The target is phosphopantetheine adenylyltransferase from Campylobacterales.

Target sequence: MKKVVYSGTFDPMTRGHINIVERALEFFGSITIAVAESKEKKPMFSLQERVELSKISLSHLNNIEVKPFYGLLVEFLKENETKFIIRGLRNGVDFEYERDMHYANKSIFNNIETIYLNSKLGDSFVSSSVVRTILRYGGDVSHLVPKKVFENEIFQKRVLK

Starting minibinder: SFLEELVEFLLPIADVLLDRGQKKVPPIVTEIFHEEAGDGPEQQEVLRELLAEVARRREARAQ

This is the structural model for those sequences.
Amino acid sequence: MKKVVYSGTFDPMTRGHINIVERALEFFGSITIAVAESKEKKPMFSLQERVELSKISLSHLNNIEVKPFYGLLVEFLKENETKFIIRGLRNGVDFEYERDMHYANKSIFNNIETIYLNSKLGDSFVSSSVVRTILRYGGDVSHLVPKKVFENEIFQKRVLK
Amino acid sequence: SFLEELVEFLLPIADVLLDRGQKKVPPIVTEIFHEEAGDGPEQQEVLRELLAEVARRREARAQ
Repeated sequence: MKKVVYSGTFDPMTRGHINIVERALEFFGSITIAVAESKEKKPMFSLQERVELSKISLSHLNNIEVKPFYGLLVEFLKENETKFIIRGLRNGVDFEYERDMHYANKSIFNNIETIYLNSKLGDSFVSSSVVRTILRYGGDVSHLVPKKVFENEIFQKRVLK
Repeated sequence: SFLEELVEFLLPIADVLLDRGQKKVPPIVTEIFHEEAGDGPEQQEVLRELLAEVARRREARAQ
């Protein structure tokens, strides 16, 4: 079975991301979740917090590894001995962005292969940004992230502030 | 359409927030809408209608 990487900031991981991982496991034997260091944004959760919350989000699945990475995704791929990336597409706007990212990655690592999975119907707009916006107003997001993630101490400290 | 799909996404979210006693639902809906769709003239018209529906749902709960 081929190893694949699913990368993102995951601030936090949403039900949309989880669905993509679940469906990708139908095609791949194992999946590495590559949690990106956010250099340009001020993330709501620290890198270690995002790794931990992502592990909890995916705790119902086998053959999942969650790791942080710094710098270029293509270097992470080389270190993990794979050329395969999974990306999720929610809508047409995502498609244009992902196409541009594919070309950028190819310019650095020509052997990279990107597999796109469309979002599940109803998840087209489910994003970390939507979750973070609701959280900034103290709102309940347990319909957008797993209940055990929403109830987790790491998550709750951010909601209560 | 894209905007119709966004509205269909936001209304259930607004319902959950209203059910949980959130007082700032219009600002939340507005911010998410702008982030996803921008704020051009068409977007502003759709947002106005969306917020009117949110207000109706809030009033229905207050009876």

All structures and binding outcomes here are computed predictions, untested by experiment.

## Mutant 1: Gln22Ser

The starting design is our first template. Its Gln22, in a loop, hydrogen-bonds to the backbone of target Tyr137. Gln22Ser seems to leave predicted affinity intact. Serine makes no lasting contact, which suggests that this bond contributes little. The template stays.

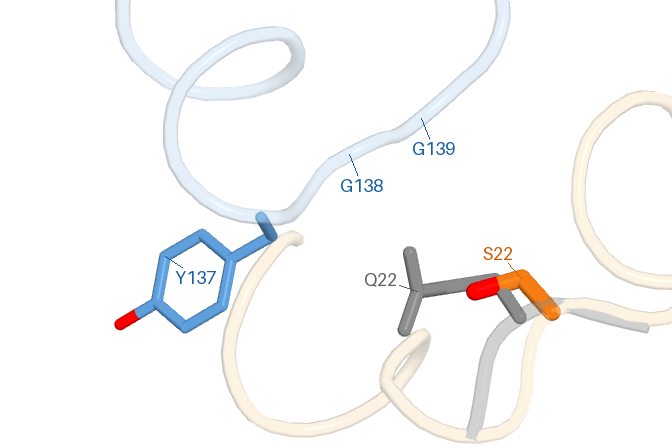
Gln22Ser, with the old side chain gray, the new one orange, and target Tyr137, Gly138 and Gly139 blue. In every panel, a dashed line is a polar contact in that particular model; the text counts only contacts that most of the models share.

## Mutant 2: Val16Tyr, Ile28Tyr

Binder Val16, in helix 1, rests against target His143, and Ile28, in helix 2, against target Tyr137. When you put tyrosine at both positions, predicted affinity falls sharply. No reliable bound arrangement emerges. One or both rings may be too bulky.

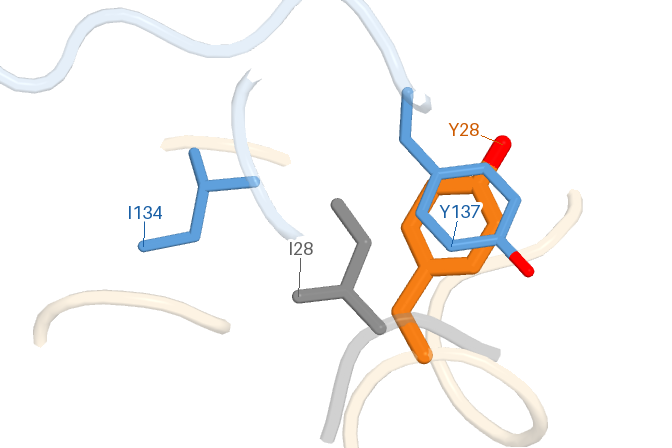
Ile28Tyr beside target Ile134 and Tyr137.

## Mutant 3: Glu5Arg, Phe9Val

In helix 1, binder Glu5 touches target Phe125, while Phe9 lies against target Phe125, Val126 and Val130. This pair is predicted to be affinity-reducing. The binder's placement becomes uncertain. Valine probably covers less of the hydrophobic patch, though the charge reversal could also matter.

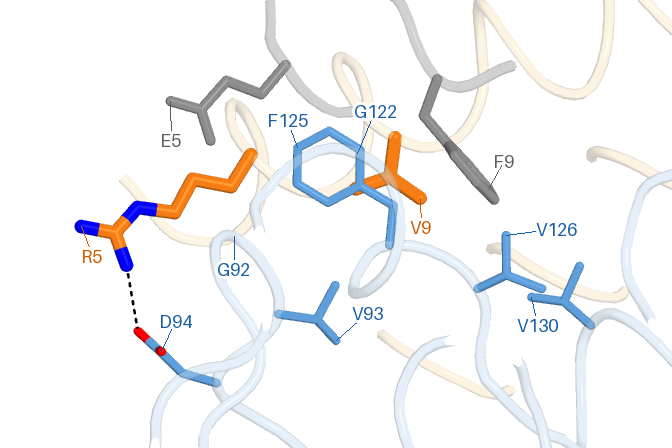
Phe9Val and Glu5Arg near target Asp94, Phe125, Val126 and Val130.

## Mutant 4: Glu36Gln, Arg58Ala

Binder Glu36, in helix 2, leans on target Phe125; Arg58, in helix 3, has no regular partner on the target. Flag this mutant as probably far looser than the template, by prediction. It finds no convincing docking position, so contacts cannot tell us which lost charge matters.

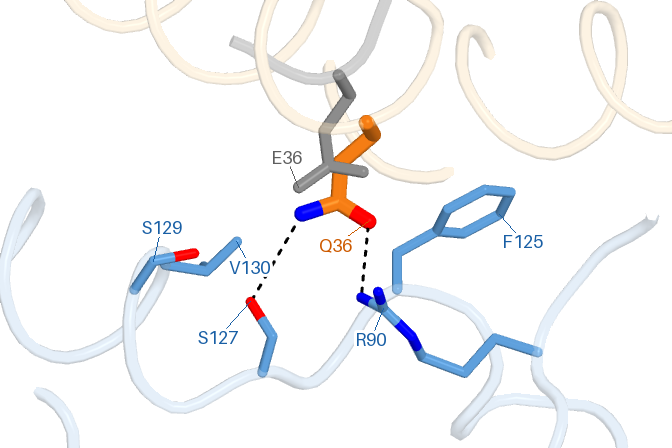
Glu36Gln among target Arg90, Phe125 and Ser127.

## Mutant 5: Leu6Trp, Phe9Tyr, Glu35Phe

Binder Leu6 and Phe9 meet the patch around target Phe125, and Glu35, in helix 2, hydrogen-bonds to target Ser129. On a quick pass, these mutations seem to hurt predicted binding badly. The modelled complex is too uncertain to read, but crowding and the loss of glutamate's bond are both plausible.

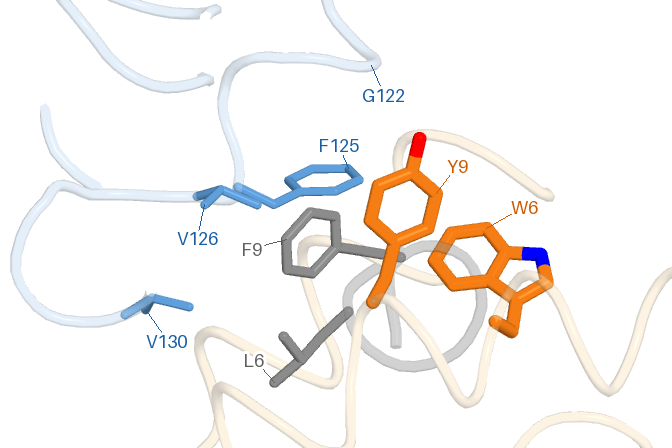
Phe9Tyr and Leu6Trp near target Phe125, Val126 and Val130.

## Mutant 6: Pro26Glu

Binder Pro26 sits in helix 2 without consistently touching the target. Pro26Glu seems to enhance predicted affinity, and this mutant becomes the template. Glutamate makes no stable contact either, but binder Ile28 now reaches target Ile134, and binder Glu35 hydrogen-bonds to target Thr133. Replacing the rigid proline may let the helix settle more favorably.

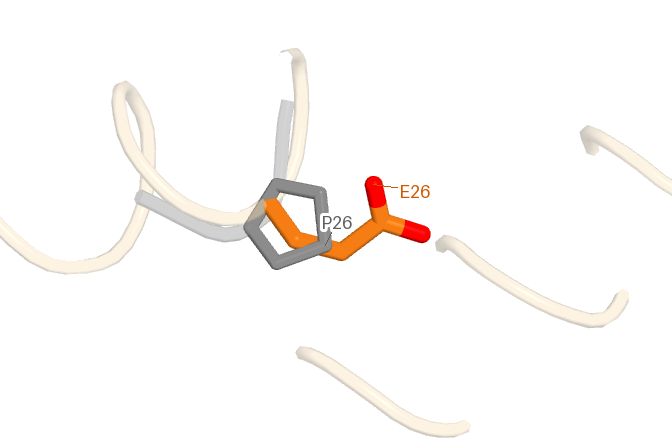
Pro26Glu, with no target residue near enough to show.

## Mutant 7: Phe2His, Leu17Phe

In helix 1, binder Phe2 contacts target Phe125, and Leu17 contacts target Gly139. When you put in Phe2His and Leu17Phe, predicted affinity falls. Both contacts survive, and Phe17 reaches target Ile134 while binder Ile28 loses it. The new ring may displace its neighbor, or the more polar histidine may suit Phe125 less well.

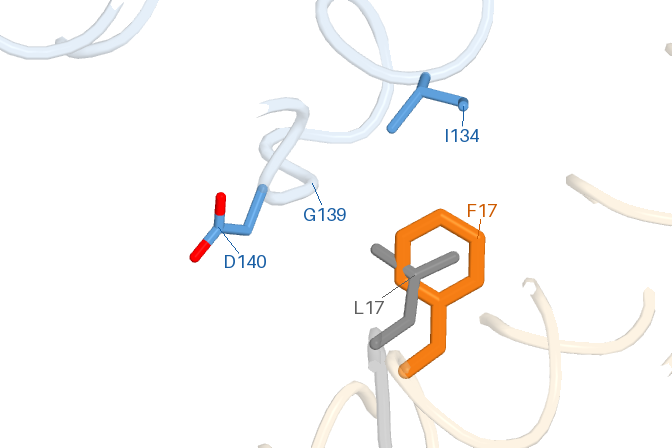
Leu17Phe beside target Ile134, Gly139 and Asp140.

## Mutant 8: Phe2Tyr, Glu35Tyr

Binder Phe2 touches target Phe125, and Glu35 hydrogen-bonds to target Ser129 and Thr133. The computed verdict on the two tyrosines is affinity-reducing. Tyr2 keeps its contact, but Tyr35 simply lies against Ser129. The missing hydrogen bonds are a likely cost, although neither mutation is tested alone.

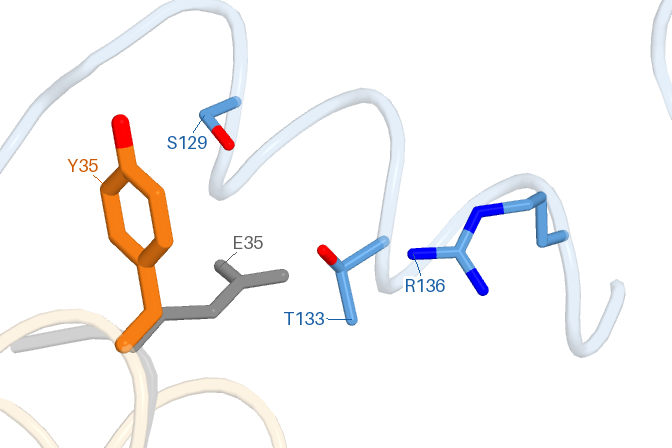
Glu35Tyr beside target Ser129, Thr133 and Arg136.

## Mutant 9: Leu17Gln, Arg20Lys

Binder Leu17 touches target Gly139, and Arg20, a turn further along helix 1, forms a salt bridge with target Asp140. The prediction flags this pair as probably tighter than the template, so both mutations carry forward.

Gln17 hydrogen-bonds to the backbone of Asp140, which leucine's side chain cannot do. Lys20 touches Asp140 without a salt bridge in this model, and binder Val16 now touches it too. The contacts gained with Pro26Glu drop away, so a better fit around Asp140 may outweigh them.

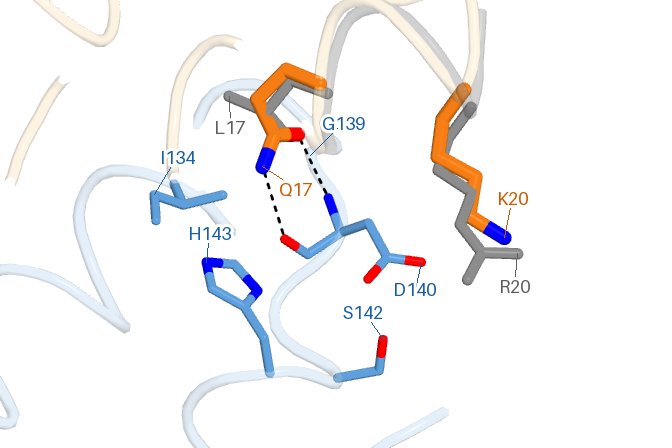
Leu17Gln and Arg20Lys near target Gly139, Asp140 and His143.

## Mutant 10: Gln22Asn, Glu31Asp, Ala55Arg

Binder Gln22 bonds to the backbone of target Tyr137. Glu31, in helix 2, touches target Thr133, pairs with Arg136 and hydrogen-bonds to Tyr137. Binder Ala55, in helix 3, has no persistent contact. At a glance, the trio seems to help predicted binding, and it joins the template.

Asn22 keeps the backbone bond, and Arg55 gains no partner. Asp31 gives up Thr133 and the salt bridge but both bonds to and presses against Tyr137, while binder Ile28 regains target Ile134. Shorter side chains may allow a snugger fit, though no single mutation can take the credit.

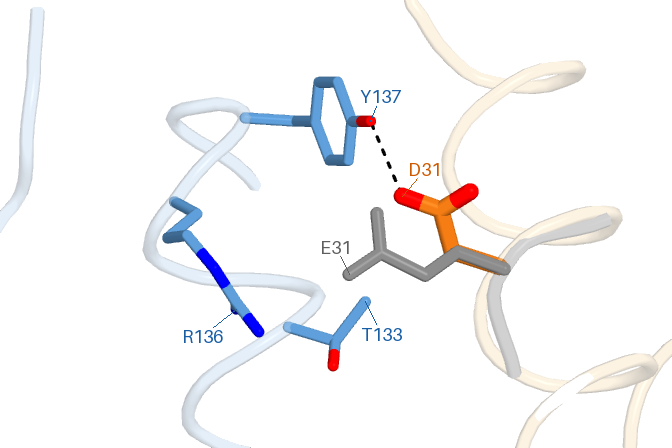
Glu31Asp beside target Thr133, Arg136 and Tyr137.

## Mutant 11: Val16Asn, Lys20Arg, Ile28Leu

Binder Val16 touches target Asp140 and His143, Lys20 now forms a salt bridge with Asp140, and Ile28 lies against target Ile134 and Tyr137. These mutations seem to diminish predicted affinity greatly. Arg20 and Leu28 keep the same partners, while Asn16 hydrogen-bonds to Asp140 but leaves His143. Lost nonpolar packing, or leucine's different shape, may cost more than the new bond returns.

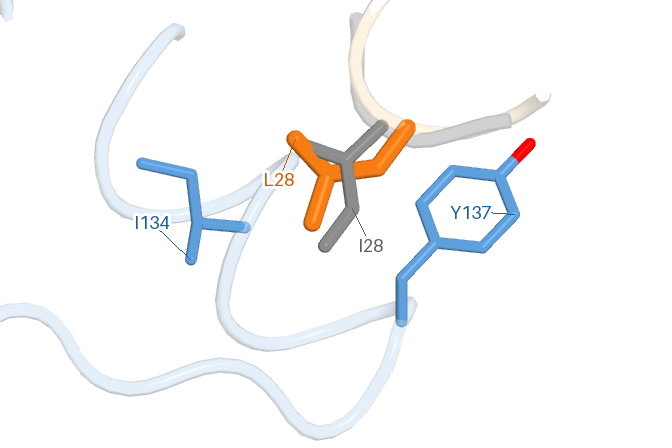
Ile28Leu against target Ile134 and Tyr137.

## Mutant 12: Gln17Leu, Glu35Ser, Glu36His

In this template, Gln17 bonds to the backbone of target Asp140, Glu35 bonds to target Ser129 and again Thr133, and Glu36 touches target Phe125. When you make all three mutations, predicted affinity drops steeply. His36 still meets Phe125, but Leu17 keeps only target Gly139, Ser35 disengages, and binder Val16 loses Asp140. The vanished hydrogen bonds probably contribute.

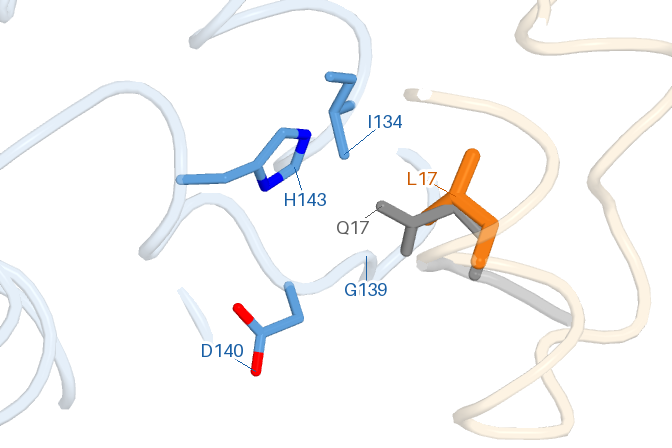
Gln17Leu near target Gly139 and Asp140.

## Mutant 13: Ile28Met, Asp31Tyr, Glu36Arg

Along helix 2, binder Ile28 and Asp31 meet target Tyr137, and Glu36 meets target Phe125. This set is predicted to be strongly affinity-reducing. Met28 keeps its partners, but Tyr31 lacks the hydrogen bond to Tyr137, and binder Ile32 loses target Ile134. Arg36 bonds to target Ser127 and the Phe125 backbone, yet sits near target Arg90. Charge repulsion and tyrosine's bulk are both suspects.

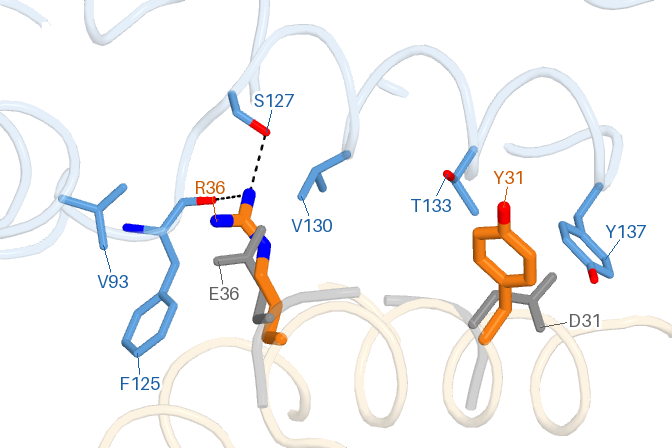
Glu36Arg and Asp31Tyr near target Phe125, Ser127, Thr133 and Tyr137.

## Mutant 14: Leu6Tyr, Phe9Leu, Asp31Phe

Binder Leu6 and Phe9 cover the target's Phe125 patch, while Asp31 bonds to target Tyr137. Flag this mutant as predicted to be much looser than the template.

The binder shifts. Leu9 meets target Leu121 and Phe125 but misses Val126 and Val130, and Phe31 touches only target Thr133. Tyr6 stays on Phe125, where binder Leu10 and Ile13 replace Phe2 and Glu5. The original ring at 9 and bond at 31 may help hold the helices in register.

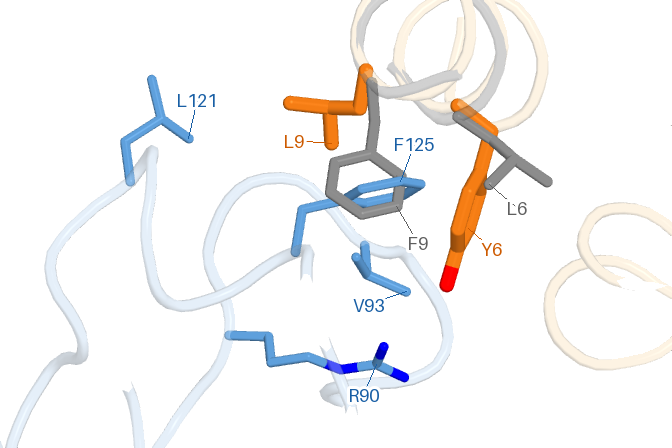
Phe9Leu and Leu6Tyr near target Leu121 and Phe125, with the old binder overlaid on the new pose.

## Mutant 15: Val16Ile

Binder Val16 rests against target Asp140 and His143. On a quick pass, Val16Ile seems binding-neutral in the prediction. Isoleucine keeps both partners, so an extra methyl group appears tolerated without benefit. The template retains valine.

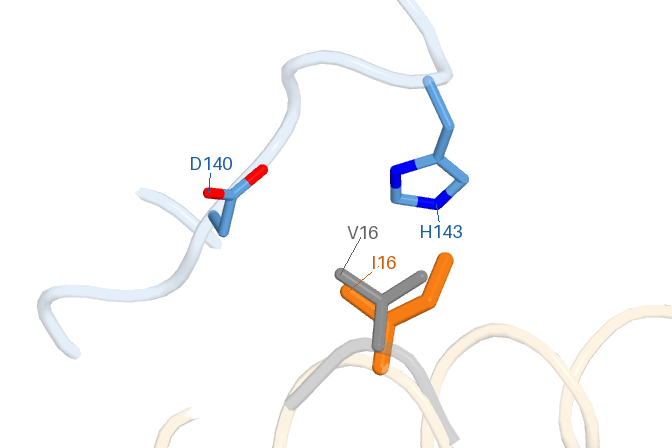
Val16Ile beside target Asp140 and His143.

## Mutant 16: Asp31Asn

Binder Asp31 both hydrogen-bonds to and lies against target Tyr137. Asp31Asn seems to diminish predicted affinity. Asparagine keeps the bond but loses the packing. Since the two side chains are similar in size, the charged carboxylate is probably the better partner for this tyrosine.

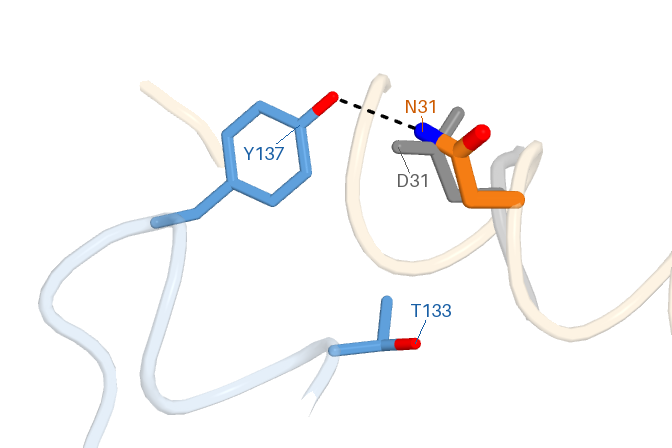
Asp31Asn beside target Thr133 and Tyr137.

## What the predictions favor

The best design is mutant 10, carrying Leu17Gln, Arg20Lys, Gln22Asn, Pro26Glu, Glu31Asp and Ala55Arg. Its interface is modelled with confidence, and it is predicted to bind far better than the start.

Final sequence: SFLEELVEFLLPIADVQLDKGNKKVEPIVTDIFHEEAGDGPEQQEVLRELLAEVRRRREARAQ

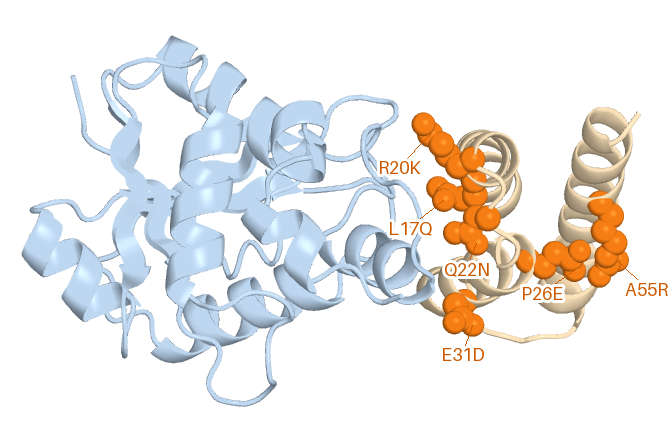
The final complex, with the target pale blue, the binder pale orange and side chains changed from the start as orange spheres.

The predictions favor hydrophobic cover for target Phe125, supplied by binder Phe2, Leu6 and Phe9, with Phe9 extending to target Val126 and Val130. Binder Ile32 continues this cover over target Val130, Thr133 and Ile134, and Ile28 over target Ile134 and Tyr137. Valine or isoleucine suits binder position 16, against target His143.

Around that core, they favor polar side chains of suitable reach: Glu35 for target Ser129 and Thr133, Asp31 for target Tyr137, and Gln17 with Lys20 for target Asp140. Binder position 22 is tolerant, and position 26 does better with glutamate than proline, apparently indirectly.

They argue against neutralizing Asp31. Less certainly, because these mutations came in groups, they also disfavor shrinking Phe9, crowding the interface with new aromatic rings, giving up Glu35's hydrogen bonds, and replacing Glu36, where a positive charge would sit near target Arg90.